Biochemist: The target is the plasmid mobilization relaxosome protein MobC from Fusobacteriaceae.

Target sequence: MKNLSVRLNEEDYNILEIKSNALGVTKNEFIRRIIRLSVIDNIEDFNTNLKELLLLKRSLSNNINQLAKKGHNVEKFEEVKKELDELWESLNQ

Starting antibody Fv: VH: QVQLVQSGAEVKKPGASVKVSCKASGYTFTSYSIHWVRQAPGQGLEWMGYIYPSSGRTKYNEKFRGKATMTSDTSASTAYMELSSLRSDDTAVYYCARDLFLSNALDYWGQGTTVTVSS VL: DIVMTQSPSTLSASVGDRVTITCKASQDIFFALAWYQQKPGKAPKLLISDADNLEYGVPSRFSGSGSGTEFTLTISSLQPDDFATYFCQQDLINPFTFGQGTKLEIK

Modelled complex:
């Protein structure tokens, strides 16, 4: 068994205490379980999907800004902007 | 043609407040965010935050939370930034800038407002 | 915060030269990078968005490239109007940080 010292802010420490108590395990056992349950294999897929979302956003931005340069009103795209901005915020927490 | 015109230079004492205006014309004001960027004398650019006038939504660089307050008046097509509790290190040129639609890149800039804080 | 590091800080060049300016991000920003030109006493001007997208009205001698963490701005044949300070900015994650700038001076 190897020792690791970790500093946690008050909020993170309280979350760790609540969740470990709910499972009936020590804080150390909770941490070990999270390490074993980590879905590291999905990180590459997540990054790929994020890049594709950014490419779509870039393409929409380019097309809409070209319309704006030609004098078209972009007001009708404001709801699409709101939806995409909210999606981005949710993915980046 | 898109234009952002800012209010004139301000000289303030420490502890005072200042409110800089940014009047937009030549486009639908509510469709684009207005960002604020500062430049201290001889220094680089520092992003402060933005407001999206359609919803009033703001985002701040955490460094300026509590220092800067960003608002807008859609009927006047004008964005505002108020700086509170001014200190000498708040001396800078303050720019407003409009972003591109669905982007945070800044395609049109105001002329800048010099705020000088001196005792 | 994502740290944006430009190199060189100062670049001396002659009219007609090909120049490159590098911008490095402290983490992956995909293509979310903009380039700006600033002349003394003036507001910055957007040259390039999304790493390589040339803005309307910007001369074709300007180009951008890169993705991930390393980006370049290239001026293929330097003109007298191009002597200025250049900034990169990441526009992916709040705060949208700028590089420290590159001053392009006449040799």
């Amino acid at each position: 068994m190897k020792n690791l010292s970790v500093r946690l802010n008050e909020e993170d420490y309280n979350i760790l205490e609540i969740k470990s108590n709910a499972l009936g395990v020590t804080k150390n056992e909770f941490i070990r379980r999270i390490i074993r349950l980590s879905v590291i294999d999905n990180i590459e897929d997540f990054n790929t999907n994020l890049k594709e979302l950014l490419l779509l956003k870039r393409s929409l931005s380019n097309n809409i800004n070209q319309l704006a340069k030609k004098g078209h009103n972009v007001e009708k795209f404001e709801e699409v902007k709101k939806e995409l901005d909210e999606l981005w915020e949710s993915l980046n927490q | 043609q898109v234009q952002l015109v800012q209010s004139g230079a301000e000289v303030k004492k420490p502890g005072a407040s200042v409110k800089v205006s940014c009047k937009a014309s030549g486009y639908t004001f509510t469709s684009y965010s207005i960002h604020w960027v500062r430049q201290a004398p001889g220094q680089g650019l520092e992003w402060m935050g933005y407001i999206y006038p359609s919803s009033g939504r703001t985002k701040y660089n955490e460094k300026f939370r509590g220092k800067a307050t960003m608002t807008s008046d859609t009927s006047a097509s004008t964005a505002y930034m108020e700086l509170s509790s001014l200190r000498s290190d708040d001396t800078a040129v303050y720019y407003c800038a409009r972003d591109l639609f669905l982007s945070n890149a800044l395609d049109y800039w105001g002329q800048g407002t010099t705020v000088t804080v001196s005792s | 915060d994502i740290v944006m590091t430009q190199s060189p800080s100062t670049l001396s060049a002659s009219v007609g030269d090909r120049v490159t300016i590098t911008c490095k991000a402290s983490q992956d920003i995909f293509f979310a990078l903009a380039w700006y030109q600033q002349k003394p006493g003036k507001a910055p001007k957007l040259l390039i968005s999304d790493a390589d997208n040339l803005e309307y009205g910007v001369p074709s001698r300007f180009s951008g490239s890169g993705s991930g963490t390393e980006f370049t701005l290239t001026i293929s044949s330097l003109q007298p109007d191009d002597f200025a300070t250049y900034f990169c900015q990441q526009d992916l994650i709040n705060p949208f940080t700028f590089g420290q700038g590159t001053k392009l001076e006449i040799k």

Structural biologist: Every structure and binding effect here is a computer prediction, not a measurement.

Biochemist: Numbering each chain sequentially, with H: and L: for the antibody and no prefix for MobC, what do H:F101Q and H:L102H do?

Structural biologist: The design ranks far below the start, our first incumbent. In CDR-H3, H:F101 lies against I64, V74, F77 and K81, and H:L102 against L60, S61, K81 and L84. The polar replacements probably suit this largely hydrophobic patch poorly, though the variant has no reliable pose to inspect.

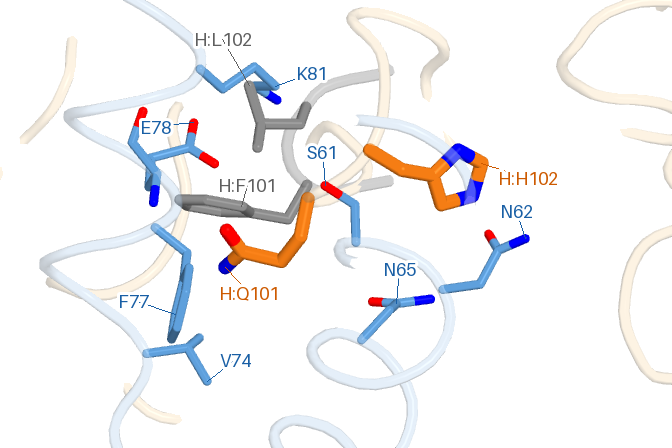
H:F101Q and H:L102H near S61, V74, F77 and K81, with old side chains gray, new ones orange and target residues blue. Only one of the repeated predictions is pictured each time, with dashes for its possible hydrogen bonds; only those that persist from model to model count as bonds in the text.

Biochemist: What about H:Y52R with H:L102F?

Structural biologist: Predicted binding is greatly reduced, and the new contacts are uncertain. Both original residues touch K81. Arginine may repel that lysine, or phenylalanine may crowd the leucine's site.

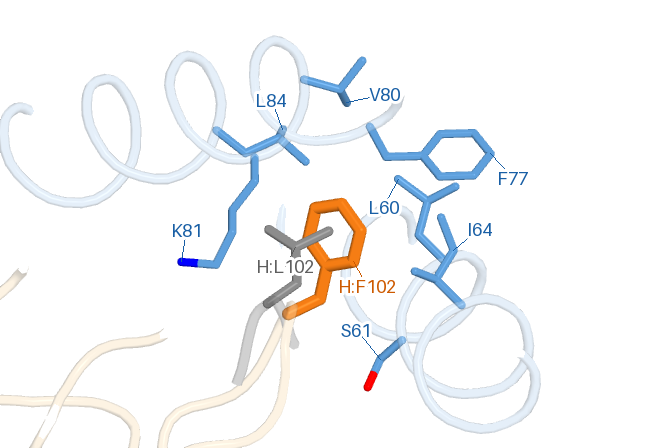
H:L102F among L60, S61, K81 and L84.

Biochemist: And H:D107A with L:F30W?

Structural biologist: That scores far below the incumbent, with no dependable placement. Alanine cannot keep the salt bridge from H:D107 to K69, and tryptophan may be too large where H:F30 meets L50, K51 and L54. Either edit could be responsible.

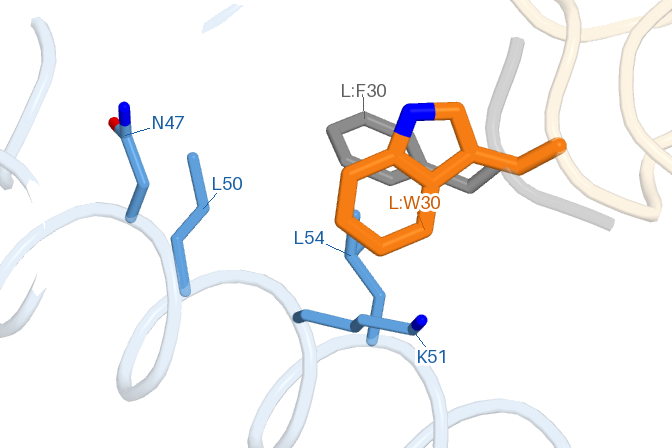
L:F30W beside L50, K51 and L54.

Biochemist: How does H:S103K fare?

Structural biologist: It ranks higher and becomes the incumbent. The serine only grazes S61, whereas lysine lies against it and hydrogen-bonds to N62, so the longer reach probably helps. Elsewhere, H:T30 gains a hydrogen bond to E78 and L:D50 a salt bridge with R58.

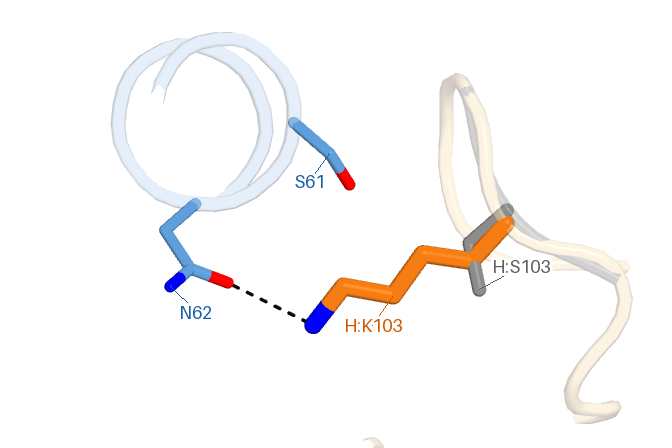
H:S103K with S61 and N62.

Biochemist: Suppose we add H:R57D and H:L100F?

Structural biologist: The predicted effect is strongly negative. H:R57 forms a salt bridge with E89, which aspartate would probably repel, and H:L100 rests on N65, where a ring may fit badly. Without a trustworthy pose, both explanations are tentative.

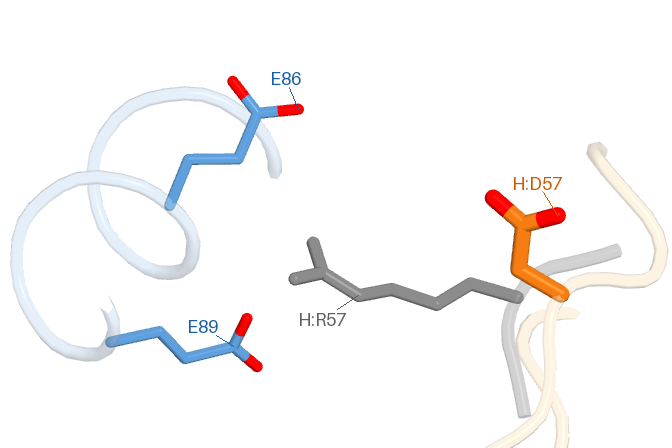
H:R57D near E86 and E89, laid onto the earlier design's pose.

Biochemist: What happens with H:L100M and H:L102Y?

Structural biologist: This design is predicted to bind far worse and cannot be placed confidently. Flexible methionine replaces the leucine at N65, while bulky tyrosine replaces the one against S61, K81 and L84. Either might disturb the packing.

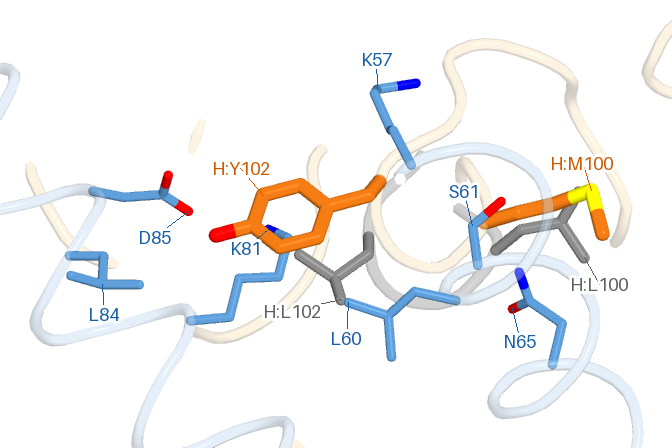
H:L102Y and H:L100M near S61, N65, K81 and L84.

Biochemist: And H:L102Y alone?

Structural biologist: It also ranks far lower, again without a settled pose, so this edit is enough by itself. The space by S61, K81 and L84 seems to suit leucine's branched shape better than a ring, consistent with the histidine and phenylalanine designs.

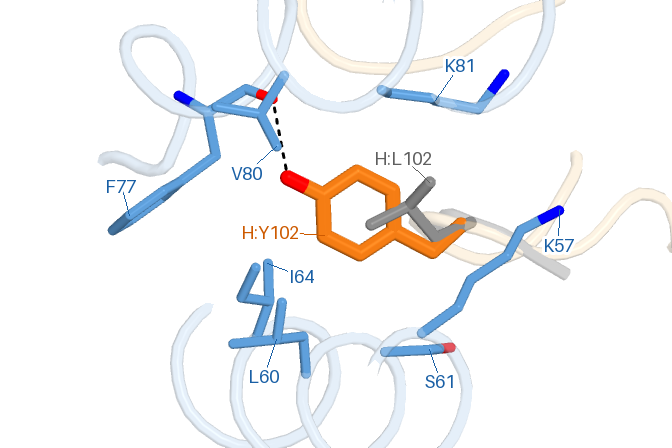
H:L102Y amid L60, S61, F77 and K81.

Biochemist: Where does H:L100S with H:F101P land?

Structural biologist: Far below the incumbent, with its geometry unresolved. Serine offers N65 less surface than leucine. H:F101 both covers the hydrophobic patch and hydrogen-bonds through its backbone to S61 and N65. Proline has neither an aromatic ring nor a backbone NH, so it may compromise both roles.

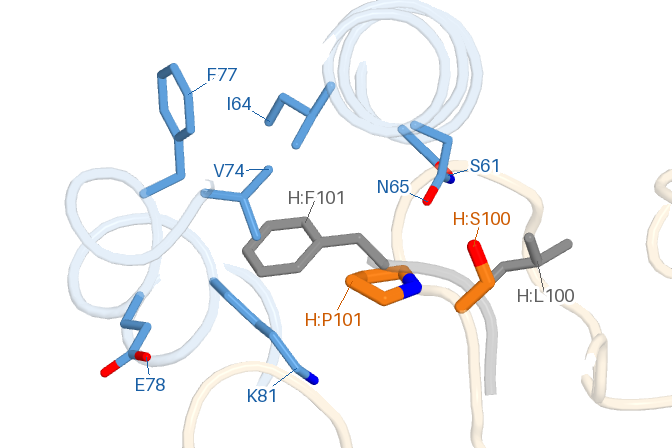
H:F101P and H:L100S near S61, I64, N65 and F77, overlaid on the earlier design's pose.

Biochemist: What of H:Y50N with H:F101I?

Structural biologist: Predicted binding is reduced, though less severely. Isoleucine keeps the backbone bonds and touches I64, N65 and V74, but loses F77 and K81, suggesting that the ring's reach matters. H:Y50N trades a faint contact with E89 for one with K81, and CDR-H1 contacts shift too, so the cause isn't isolated.

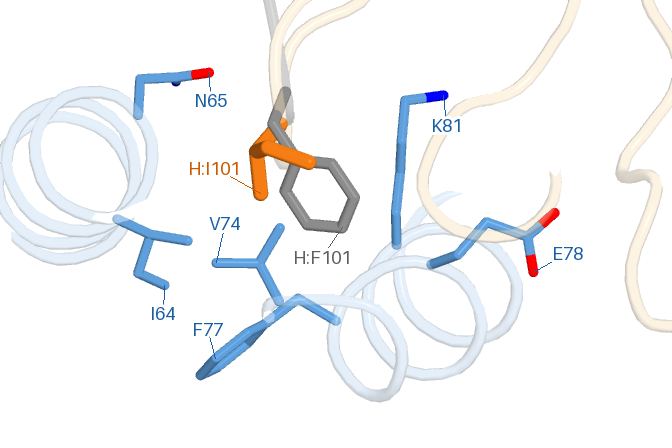
H:F101I with I64, V74, F77 and K81.

Biochemist: How about H:L100N and H:F101Q?

Structural biologist: The pair scores far below the incumbent and yields no convincing pose. Polar amides replace the leucine on N65 and the ring on I64, V74 and F77, probably sacrificing hydrophobic packing.

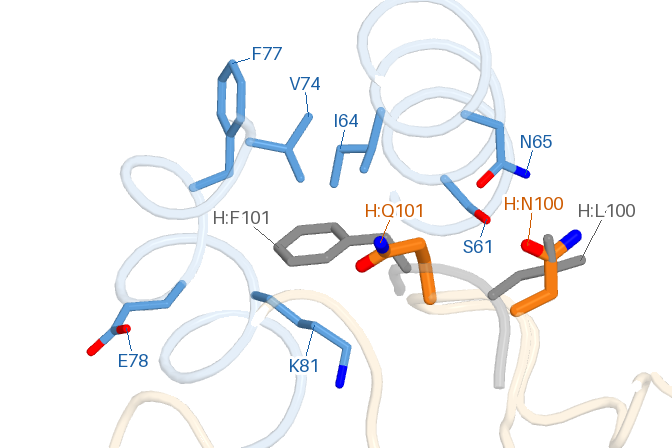
H:F101Q and H:L100N near I64, N65, V74 and F77.

Biochemist: What does H:S31N do?

Structural biologist: It has a large negative predicted effect. H:S31 in CDR-H1 sits against E78, hydrogen-bonding through both backbone and side chain. Asparagine can form hydrogen bonds too but may be too big here; its own contacts can't be assigned reliably.

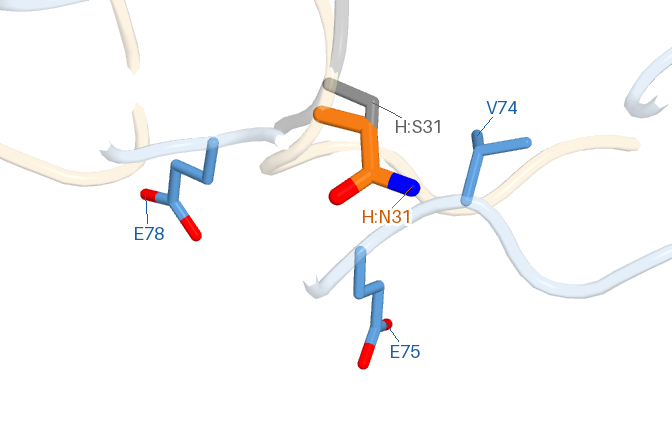
H:S31N beside V74, E75 and E78.

Biochemist: And L:N53D with L:I93F?

Structural biologist: Predicted binding is improved, and both edits join the incumbent. L:N53 only brushes N62, while aspartate hydrogen-bonds to it and forms a salt bridge with R58. L:I93 has no consistent partner, while phenylalanine reaches W88 and N92. Charge pairing and aromatic packing may each contribute.

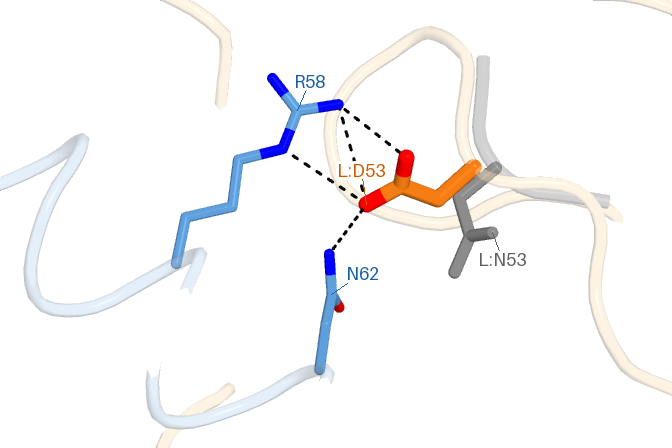
L:N53D with R58 and N62.

Biochemist: What comes of H:L100G with L:D53T?

Structural biologist: The design ranks far lower. Glycine scarcely touches N65, where leucine packs, and may loosen the loop. Threonine hydrogen-bonds to R58 but gives up the salt bridge and the bond to N62. H:K103 also loses its bond to N62, and H:S31 part of its contact with E78, so several losses may add up.

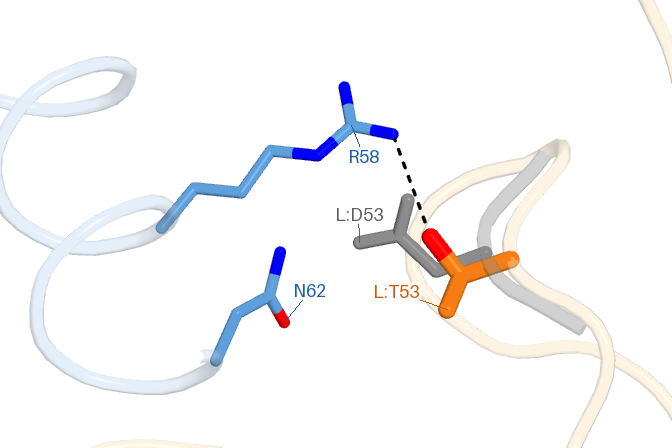
L:D53T beside R58 and N62.

Biochemist: How do H:S33N and H:S55D compare?

Structural biologist: Together they score above the incumbent and are carried forward. Neither serine contacts MobC steadily. The asparagine just reaches K81, and the aspartate rests against K82. An acid near these lysines plausibly helps, although no salt bridge appears and neither edit is assessed alone.

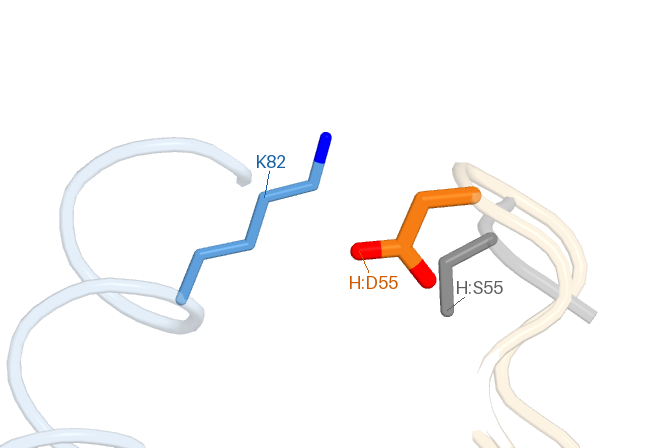
H:S55D next to K82.

Biochemist: And H:F101P with L:Y56S?

Structural biologist: That design is predicted to bind much worse. Proline touches I64 and N65 and keeps the backbone bond to S61, but loses the one to N65, along with packing against V74, F77 and K81. Serine drops the contact between L:Y56 and K69, and H:T30 and H:S31 lose their bonds to E78. A new salt bridge from H:D99 to K81 apparently cannot compensate.

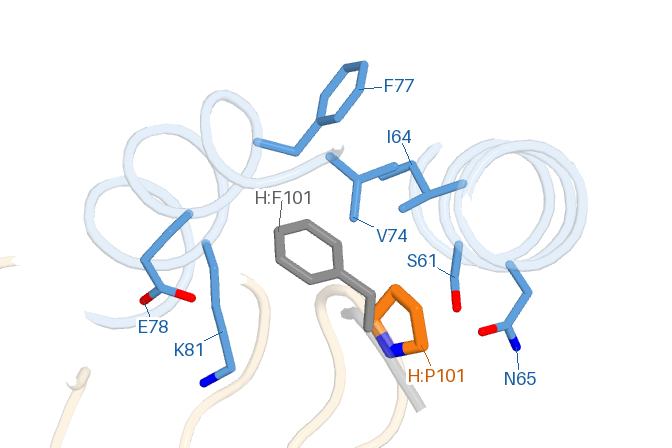
H:F101P among S61, I64, N65 and F77.

Biochemist: Which design is best overall?

Structural biologist: The one carrying H:S33N, H:S55D, H:S103K, L:N53D and L:I93F. It ranks far higher than the start, with moderate confidence in its predicted interface.

Final sequence: VH: QVQLVQSGAEVKKPGASVKVSCKASGYTFTSYNIHWVRQAPGQGLEWMGYIYPSDGRTKYNEKFRGKATMTSDTSASTAYMELSSLRSDDTAVYYCARDLFLKNALDYWGQGTTVTVSS VL: DIVMTQSPSTLSASVGDRVTITCKASQDIFFALAWYQQKPGKAPKLLISDADDLEYGVPSRFSGSGSGTEFTLTISSLQPDDFATYFCQQDLFNPFTFGQGTKLEIK

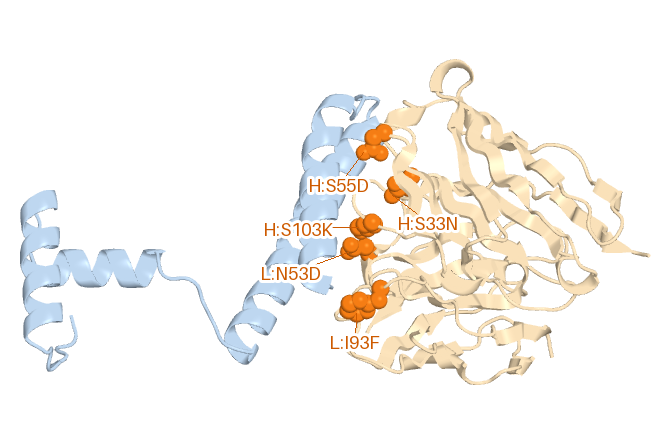
The final complex, with MobC pale blue, the antibody pale orange and side chains that differ from the start as orange spheres.

Biochemist: So what does MobC want from a binder?

Structural biologist: On this mostly helical surface, the predictions favor a hydrophobic center: phenylalanine at H:101 against I64, V74 and F77, with its backbone bonds intact, flanked by leucines at H:100 and H:102. Of these, only H:102 is edited in isolation. The light chain adds nonpolar packing through L:F30, L:F31, L:L92 and L:F93 around L54 and W88.

Around that, they favor matched polar groups: aspartates at L:50, L:52 and L:53 for R58, lysine at H:103 reaching N62, a small serine at H:31 for E78, and probably an acid at H:55 near K82. The basic H:R57 and H:K59 pair with D85 and E89 in the final model.

They disfavor rings at H:102 and asparagine at H:31. On the less direct evidence of paired edits, they also argue against polar residues or proline at H:101, shrinking H:100, and removing or reversing charges that form salt bridges.